# A minibinder for a Rhizobium response regulator

A tyrosine on a helix of the target, a response regulator from Rhizobium, meets both ends of a 63-residue minibinder. Elsewhere, the binder's two helices and their connecting loop cover a mixture of nonpolar and charged side chains. All structures and binding outcomes here are computer predictions, and none has been measured.

Target sequence: MPRILLIEDDVAQGNGIQALSKARGFAIDWVKTLTDAEHLLPAHNYDVVLLDLVLPDGRGESILRIMSKRSDSTPVIILTAHGGKKEITRLIEAGAHDFLTKPWDGDELFARIHAAIRSRSVSPLPEIYIRGLVIRPAEQLVERDGKPVSLTQREWAVFECLLNRRGHTVRRVMIEDALYEQGSEIESNAMEVYISRIRRKIGRHLIETDRGFGYRLVAE

Starting binder: MRAIFTPPERAFRRGARRFFRYNHLPPAPGDDSPQAELYNEVYEILEEVLERGMERAAEAARR

Folding the sequences together gives this model.
């Protein structure tokens, strides 16, 4: 049974979330203060934390720092009224996984809870099929029309970024970030070079340019 | 040339990758909801972080 830690001092919201959680087969512990949350966090293996930022004994983001110090990777969903760019920056830096703006409904809340749990536990698909490509992500292997396609480590990083969001435009910034993560030298046109190389190897029509925004791998 | 990021910026980049893993899909066109605004703000912040990292690299390279 998946287990939720709810950190929320508003009784009406807490009662609502507790009732929805039980109806959907979740165990839930509900605390109303940071102090109680700090005591309870190490006592259980939670699958997700729901965190309101404003609590009677301080700001909720301190929980993110405590979890980081303990190397606790439990997903945290922030319940927020909308905090602006500076607050979003701080919370993402501190380790927040997702945000849900108020007002929200139960279907959206639990869709995000399930996504958080799934992302932590999900194994890669064994094979993905896209217009003559066979892709085995766990092995970083690509075949085109039954023949292997050799992608360098950096080409794979770019391709995987597109693959994970296939059918949707991946903005240039996300692709650039993936290249920086490879510890790579960065040139002003590096992304275009890698896209061009990948197109040549997998098929020019499989990666579309969304001019001024980014690139998109077809869905299949 | 290697981009130069501060420790908070590196933490933000890690967190943004987490956030976009959970938020695969961009908002629908014309979606002005608070949730859509939040999604786009994370992108904007990431763009600013990457620009700062590249600017520091360019400044370092001029020496």
């Amino acid at each position: 049974m998946p287990r939720i830690l709810l950190i929320e001092d508003d009784v009406a919201q807490g009662n609502g979330i507790q009732a929805l959680s039980k109806a959907r087969g979740f165990a839930i512990d509900w605390v109303k203060t940071l102090t109680d949350a700090e005591h309870l966090l190490p006592a259980h293996n939670y699958d997700v934390v729901l965190l309101d930022l404003v609590l009677p004994d301080g700001r909720g983001e301190s929980i993110l720092r405590i979890m980081s110090k303990r190397s606790d990777s439990t997903p945290v969903i922030i319940l927020t009224a909308h905090g602006g760019k500076k607050e979003i920056t701080r919370l993402i830096e501190a380790g927040a996984h997702d945000f849900l703006t108020k007002p929200w409904d139960g279907d959206e809340l639990f869709a995000r809870i399930h996504a958080a749990i799934r992302s932590r536990s999900v194994s890669p698909l064994p094979e993905i099929y896209i217009r003559g490509l066979v892709i085995r992500p766990a092995e970083q292997l690509v075949e085109r029309d039954g023949k292997p396609v050799s992608l360098t480590q950096r080409e794979w990083a770019v391709f995987e970024c597109l693959l994970n969001r296939r059918g949707h435009t991946v903005r240039r910034v996300m692709i650039e970030d993936a290249l920086y993560e490879q510890g790579s030298e960065i040139e002003s046109n590096a992304m275009e070079v890698y896209i061009s190389r990948i197109r040549r190897k997998i098929g020019r029509h499989l990666i579309e340019t969304d001019r001024g925004f980014g690139y998109r791998l077809v869905a299949e | 040339m290697r981009a130069i990021f501060t420790p908070p910026e590196r933490a933000f980049r890690r967190g943004a990758r987490r956030f976009f893993r959970y938020n695969h899909l961009p908002p629908a066109p014309g979606d002005d909801s608070p949730q859509a605004e939040l999604y786009n703000e994370v992108y904007e912040i990431l763009e600013e972080v990457l620009e700062r990292g590249m600017e520091r690299a360019a400044e370092a390279a001029r020496r």

Each trial mutates the working design, the best binder so far, and is compared with it. Mutations carry forward only where stated.

## The connecting loop and its flanking helices

Trial 1. What does His24Pro do in the binder's connecting loop?

Prediction: Computed binding goes up, and Pro24 is kept. The backbone hydrogen bond from His24 to target Arg165 gives way to proline packing against target Ser123 and Pro124. Neighbouring contacts also rearrange, so proline may help by restricting the loop's shape.

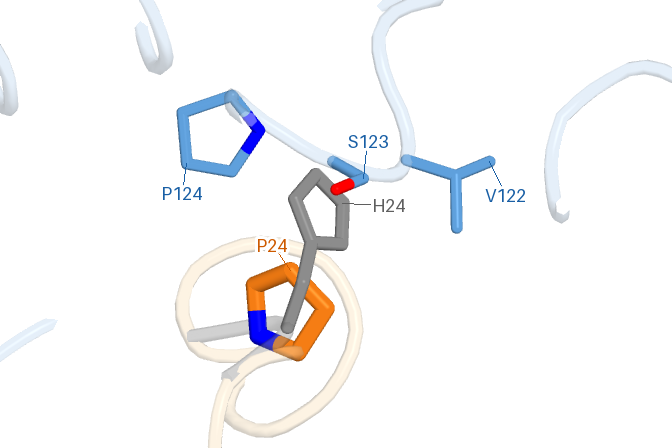
His24Pro near target Ser123 and Pro124, with the old binder laid onto the new pose, the old side chain gray, the new one orange and target residues blue. Throughout, dashed lines are the polar contacts of just the one model drawn; the discussion ignores those that don't recur across predictions.

Trial 2. How does Tyr43Glu fare in helix 2?

Prediction: The mutation is predicted to be deleterious. Tyrosine rests against target Arg165 and Met174, whereas glutamate meets target Val173 and forms a salt bridge with Arg171. The charge pair apparently does not make up for the lost packing.

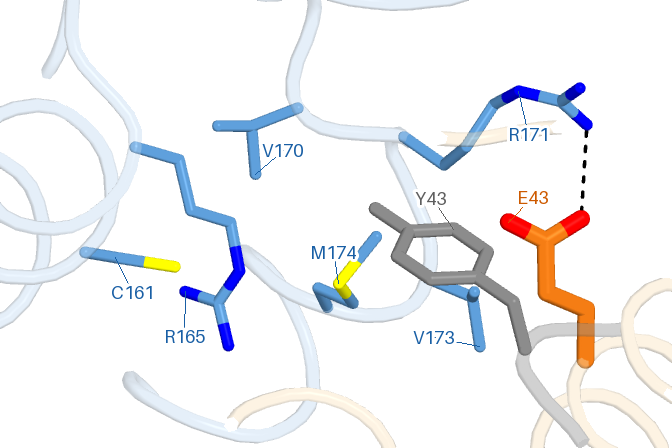
Tyr43Glu with target Arg165, Arg171, Val173 and Met174.

Trial 3. What follows from Tyr22Asn/Pro26Ala/Leu50Asp?

Prediction: Predicted affinity is lower. In helix 1, Asn22 hydrogen-bonds to the backbone of target His97 but gives up tyrosine's contact with target Ala115 and Ala116. In the loop, Ala26 only grazes target Arg165. In helix 2, Asp50 retains target Val173 but loses Met174 and Asp177. Each mutation sheds packing, so none can be singled out.

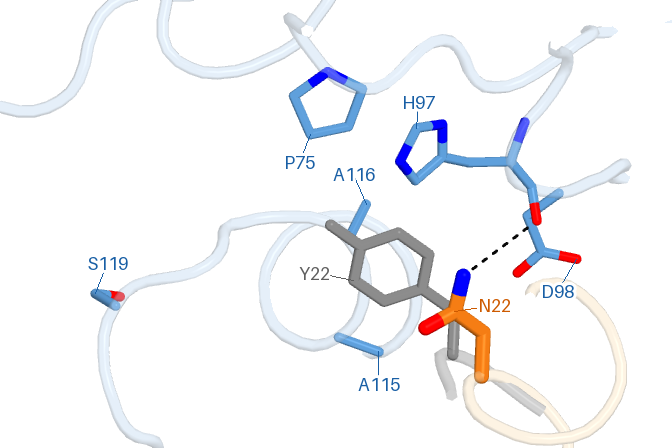
Tyr22Asn with target His97, Ala115 and Ala116.

Trial 4. What is the effect of Arg18Leu/Pro26Glu/Leu38Tyr?

Prediction: Computed binding drops sharply, and the binder cannot be placed reliably. Previously, Arg18 hydrogen-bonded to the backbone of target Ala96, Pro26 lay against target Arg165, and Leu38 met target His82, Phe99 and Thr101. Tyrosine might crowd that patch, but the cause is unresolved.

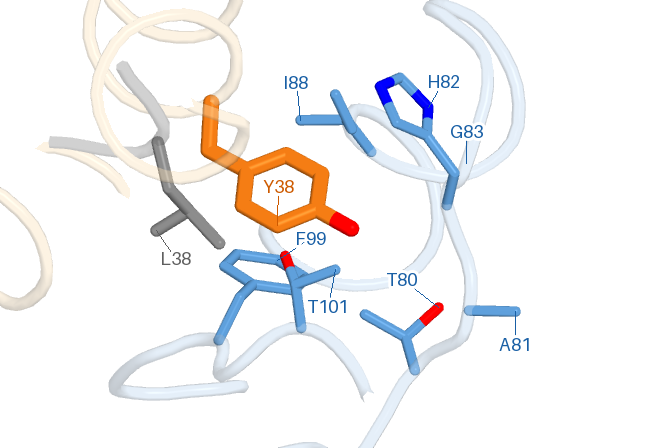
Leu38Tyr with target His82, Phe99 and Thr101.

Trial 5. How does Tyr22Ile compare?

Prediction: The binder is more likely to bind, by the model, and Ile22 joins the working design. Isoleucine preserves the contacts with target His97, Ala115 and Ala116 and adds Asp98. A compact, branched hydrophobe seems to fit this surface better than an aromatic ring.

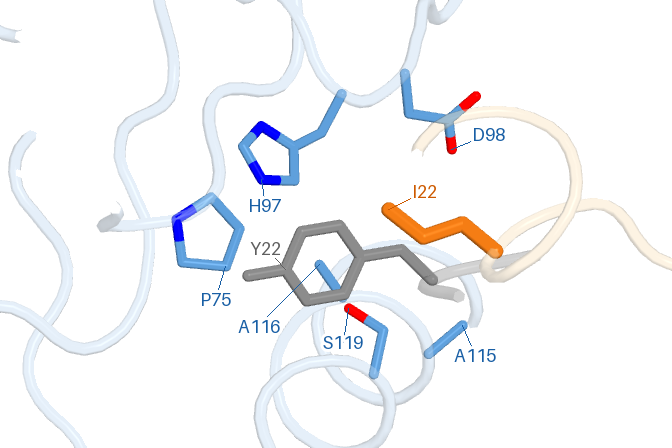
Tyr22Ile with target His97, Asp98, Ala115 and Ala116.

Trial 6. What happens with Phe12Ala/Ile22Tyr/Pro34Val?

Prediction: Predicted affinity is far lower, with no dependable model of the complex. Alanine removes the ring that covered target Thr89, Ile92 and Glu93, tyrosine reverses the preceding gain, and valine replaces a proline beside target Thr101. Losing Phe12 is plausibly costly, though it is not tested alone.

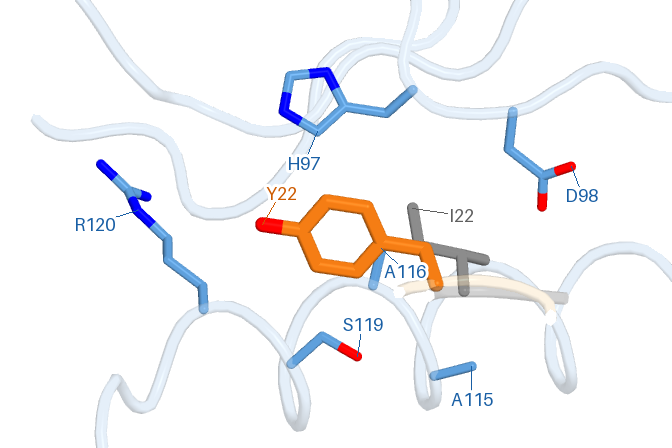
Ile22Tyr with target His97, Ala115 and Ala116.

## The N-terminal loop

Trial 7. What does Ala3Tyr change?

Prediction: Computed binding goes down. Like alanine, tyrosine touches target Tyr180, and it also reaches target Val173 and hydrogen-bonds to Glu176. However, binder Phe5 and Leu50 leave target Tyr180, and binder Met1 loses its backbone hydrogen bond to target Ile186. The ring may displace more useful contacts than it makes.

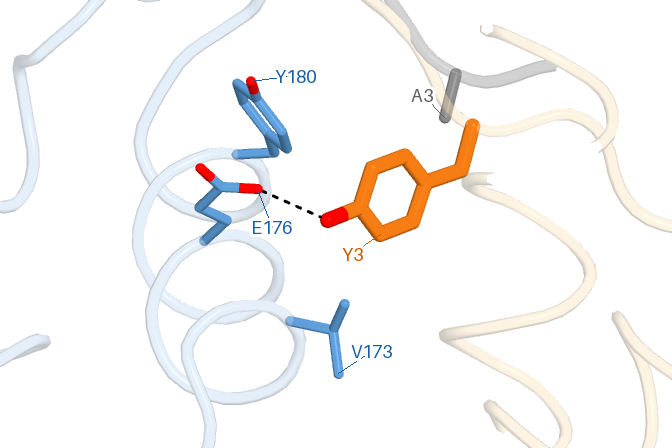
Ala3Tyr with target Val173, Glu176 and Tyr180.

Trial 8. How does Phe5Ile fare?

Prediction: The model makes this variant less likely to bind. Position 5 switches from target Tyr180 to Ile186, as does binder Ala3. This suggests that the loop is better placed against the target's aromatic ring.

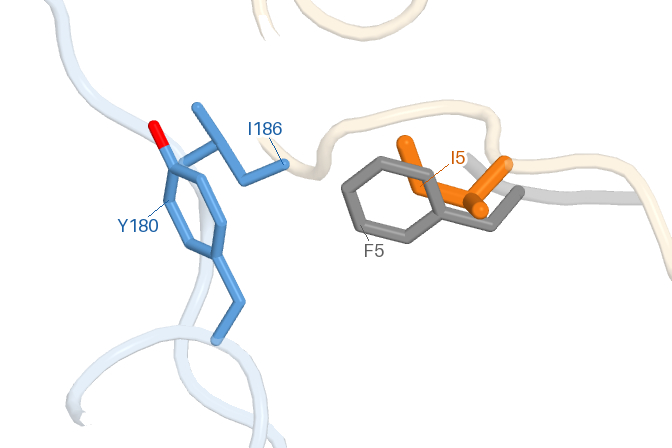
Phe5Ile with target Tyr180 and Ile186.

## The helical faces

Trial 9. What follows from Leu38Ile/Glu41Leu/Tyr43Met in helix 2?

Prediction: Predicted affinity is higher, and all three mutations carry forward. Ile38 touches target Ile88 as well as Phe99, position 41 moves from target Ile88 to Lys85, and Met43 keeps tyrosine's contacts with target Arg171, Val173 and Met174. Aliphatic side chains may suit these surfaces, including the hydrocarbon stems of lysine and arginine, but the credit belongs to the set.

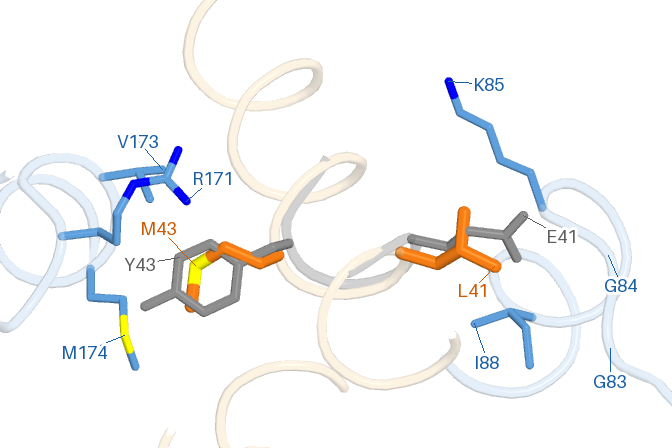
Tyr43Met and Glu41Leu with target Lys85, Ile88, Arg171, Val173 and Met174.

Trial 10. What is the effect of Phe5Met/Gly15Trp?

Prediction: The pair is predicted to be strongly deleterious, and no trustworthy pose emerges. Gly15 in helix 1 lies just within reach of target Ile92 and Ala96, where tryptophan may have no room. Removing the Phe5 ring from target Tyr180 could also contribute.

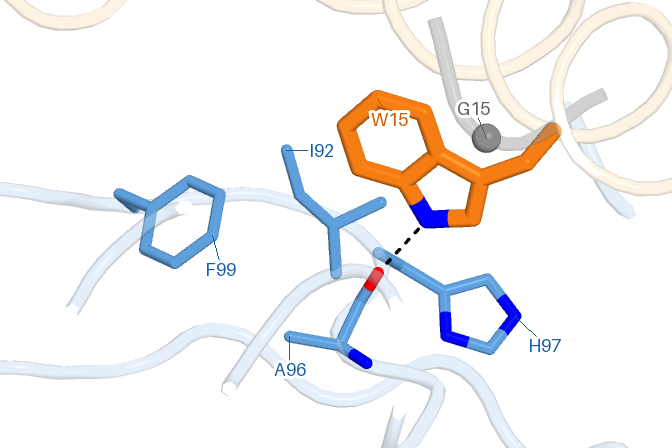
Gly15Trp with target Ile92, Ala96, His97 and Phe99.

Trial 11. How does Arg21Tyr/Ile45Met compare?

Prediction: Computed binding falls steeply. Tyr21 keeps arginine's contact with target Ser119 and adds packing and a backbone hydrogen bond to target His97. Position 45 stays on target Thr89 but trades Lys85 for Ile92. The whole binder shifts, and these local contacts do not explain so large a loss.

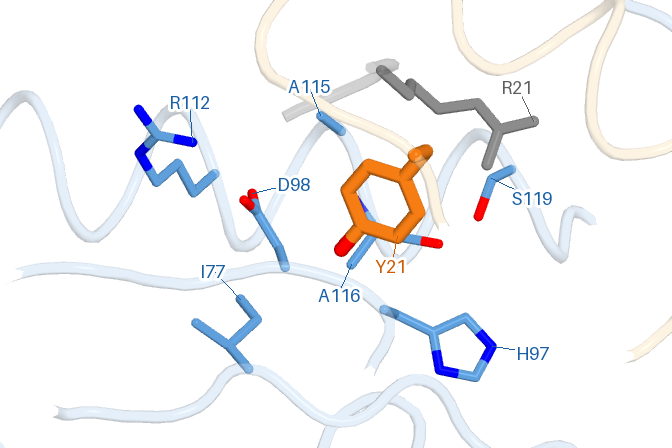
Arg21Tyr near target His97 and Ser119, with the old binder laid onto the new pose.

Trial 12. What happens with Arg2Thr/Gly15Trp/Arg21His?

Prediction: The variant is much less likely to bind, by the model, and its placement is uncertain. Before, Arg2 hydrogen-bonded to the backbone of target Gly183, and Arg21 touched target Ser119. The recurrence of Trp15 supports the idea of crowding near target Ile92, although other mutations again accompany it.

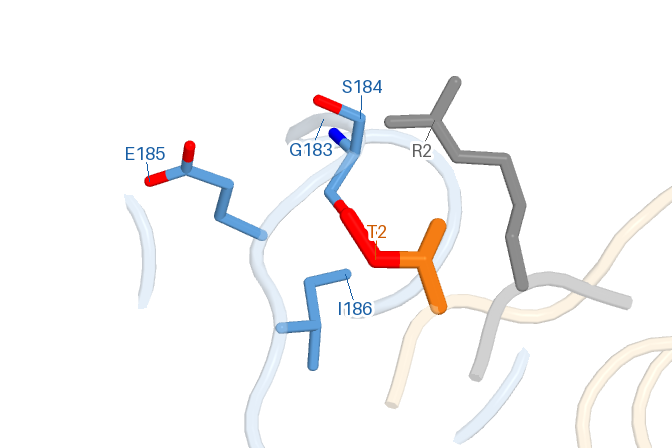
Arg2Thr with target Gly183, Ser184, Glu185 and Ile186.

Trial 13. What does Ile22Arg do?

Prediction: Predicted affinity is much lower. Arginine retains target His97 but loses Asp98, Ala115 and Ala116, while binder Arg21 leaves target Ser119. Despite the nearby aspartate, this spot appears to favor compact nonpolar packing over a long, positively charged side chain.

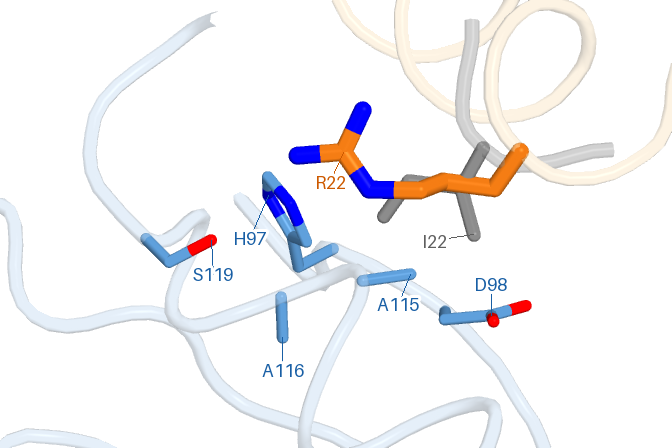
Ile22Arg with target His97, Asp98, Ala115 and Ala116.

## Around target Tyr180

Trial 14. How does Ala3Leu fare?

Prediction: The mutation is predicted to be about neutral, so Ala3 stays. Leucine touches target Tyr180 as alanine does, while binder Phe5 and Met54 lose contact with that ring. The extra bulk may simply replace its neighbours' packing.

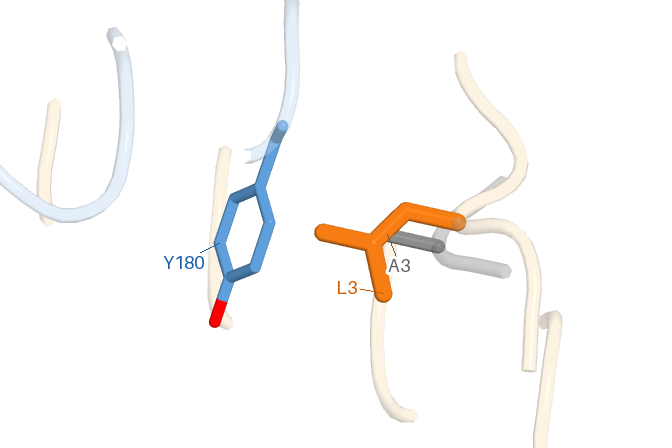
Ala3Leu with target Tyr180.

Trial 15. What follows from Leu25Tyr/Met54Arg?

Prediction: Computed binding rises, and both mutations enter the working design. Tyr25 lies against target His168, as leucine did. Arg54 in helix 2 maintains contact with target Tyr180 and adds a salt bridge to target Glu176. That bridge is a plausible source of the gain, but neither mutation is tested alone.

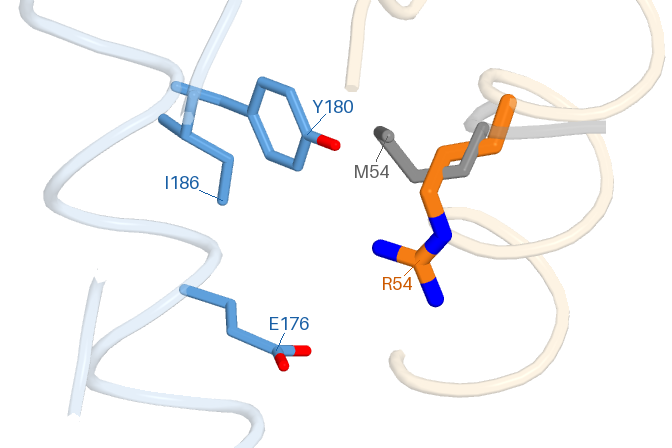
Met54Arg with target Glu176, Tyr180 and Ile186.

Trial 16. What is the effect of Met43Tyr/Arg54Glu?

Prediction: Predicted affinity is lower. Glu54 replaces the salt bridge with a negative charge close to target Glu176, which probably repels it. Tyr43 keeps target Met174 but exchanges Arg171 and Val173 for Arg165, so it may share in the loss.

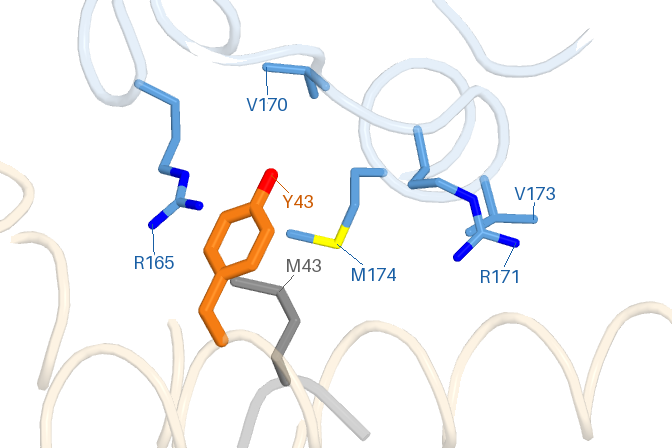
Met43Tyr with target Arg165, Arg171, Val173 and Met174.

## The whole interface

The best design comes from trial 15 and carries Tyr22Ile/His24Pro/Leu25Tyr/Leu38Ile/Glu41Leu/Tyr43Met/Met54Arg. Its predicted affinity is far higher than the starting binder's, and its interface is modelled with confidence.

Final binder: MRAIFTPPERAFRRGARRFFRINPYPPAPGDDSPQAEIYNLVMEILEEVLERGRERAAEAARR

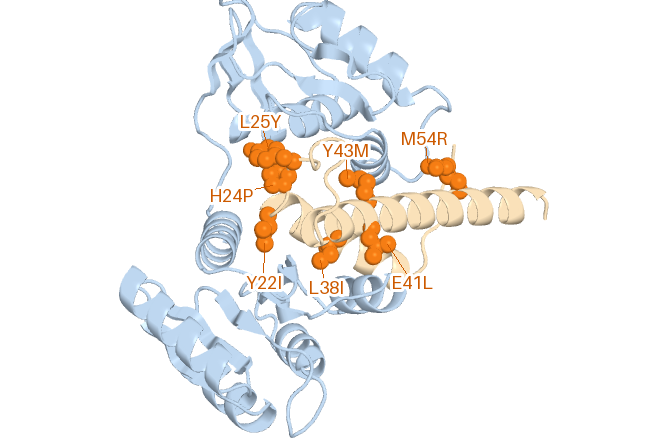
The final complex, with the target pale blue, the binder pale orange and side chains that differ from the start as orange spheres.

The clearest preferences in the predictions come from single mutations: a compact hydrophobe at binder position 22 against target His97, Ala115 and Ala116, proline at 24, and phenylalanine over isoleucine at 5, beside target Tyr180. Combined mutations favor aliphatic side chains at binder positions 38, 41 and 43, and tyrosine at 25 together with arginine at 54, which faces target Glu176.

Other modelled contacts persist without being tested individually. Binder Phe12 covers target Ile92, binder Leu50 rests on target Val173, and binder Asn23 and Gln35 hydrogen-bond to the target strand spanning Asp98 to Thr101. Binder Arg13 and Arg17 pair with target Asp177 and Glu181, and binder Glu44 and Glu48 with target Lys85.

In the binder, the predictions favor avoiding arginine at 22, glutamate at 43 and tyrosine at 3, and probably also a bulky residue at 15 or a negative charge at 54.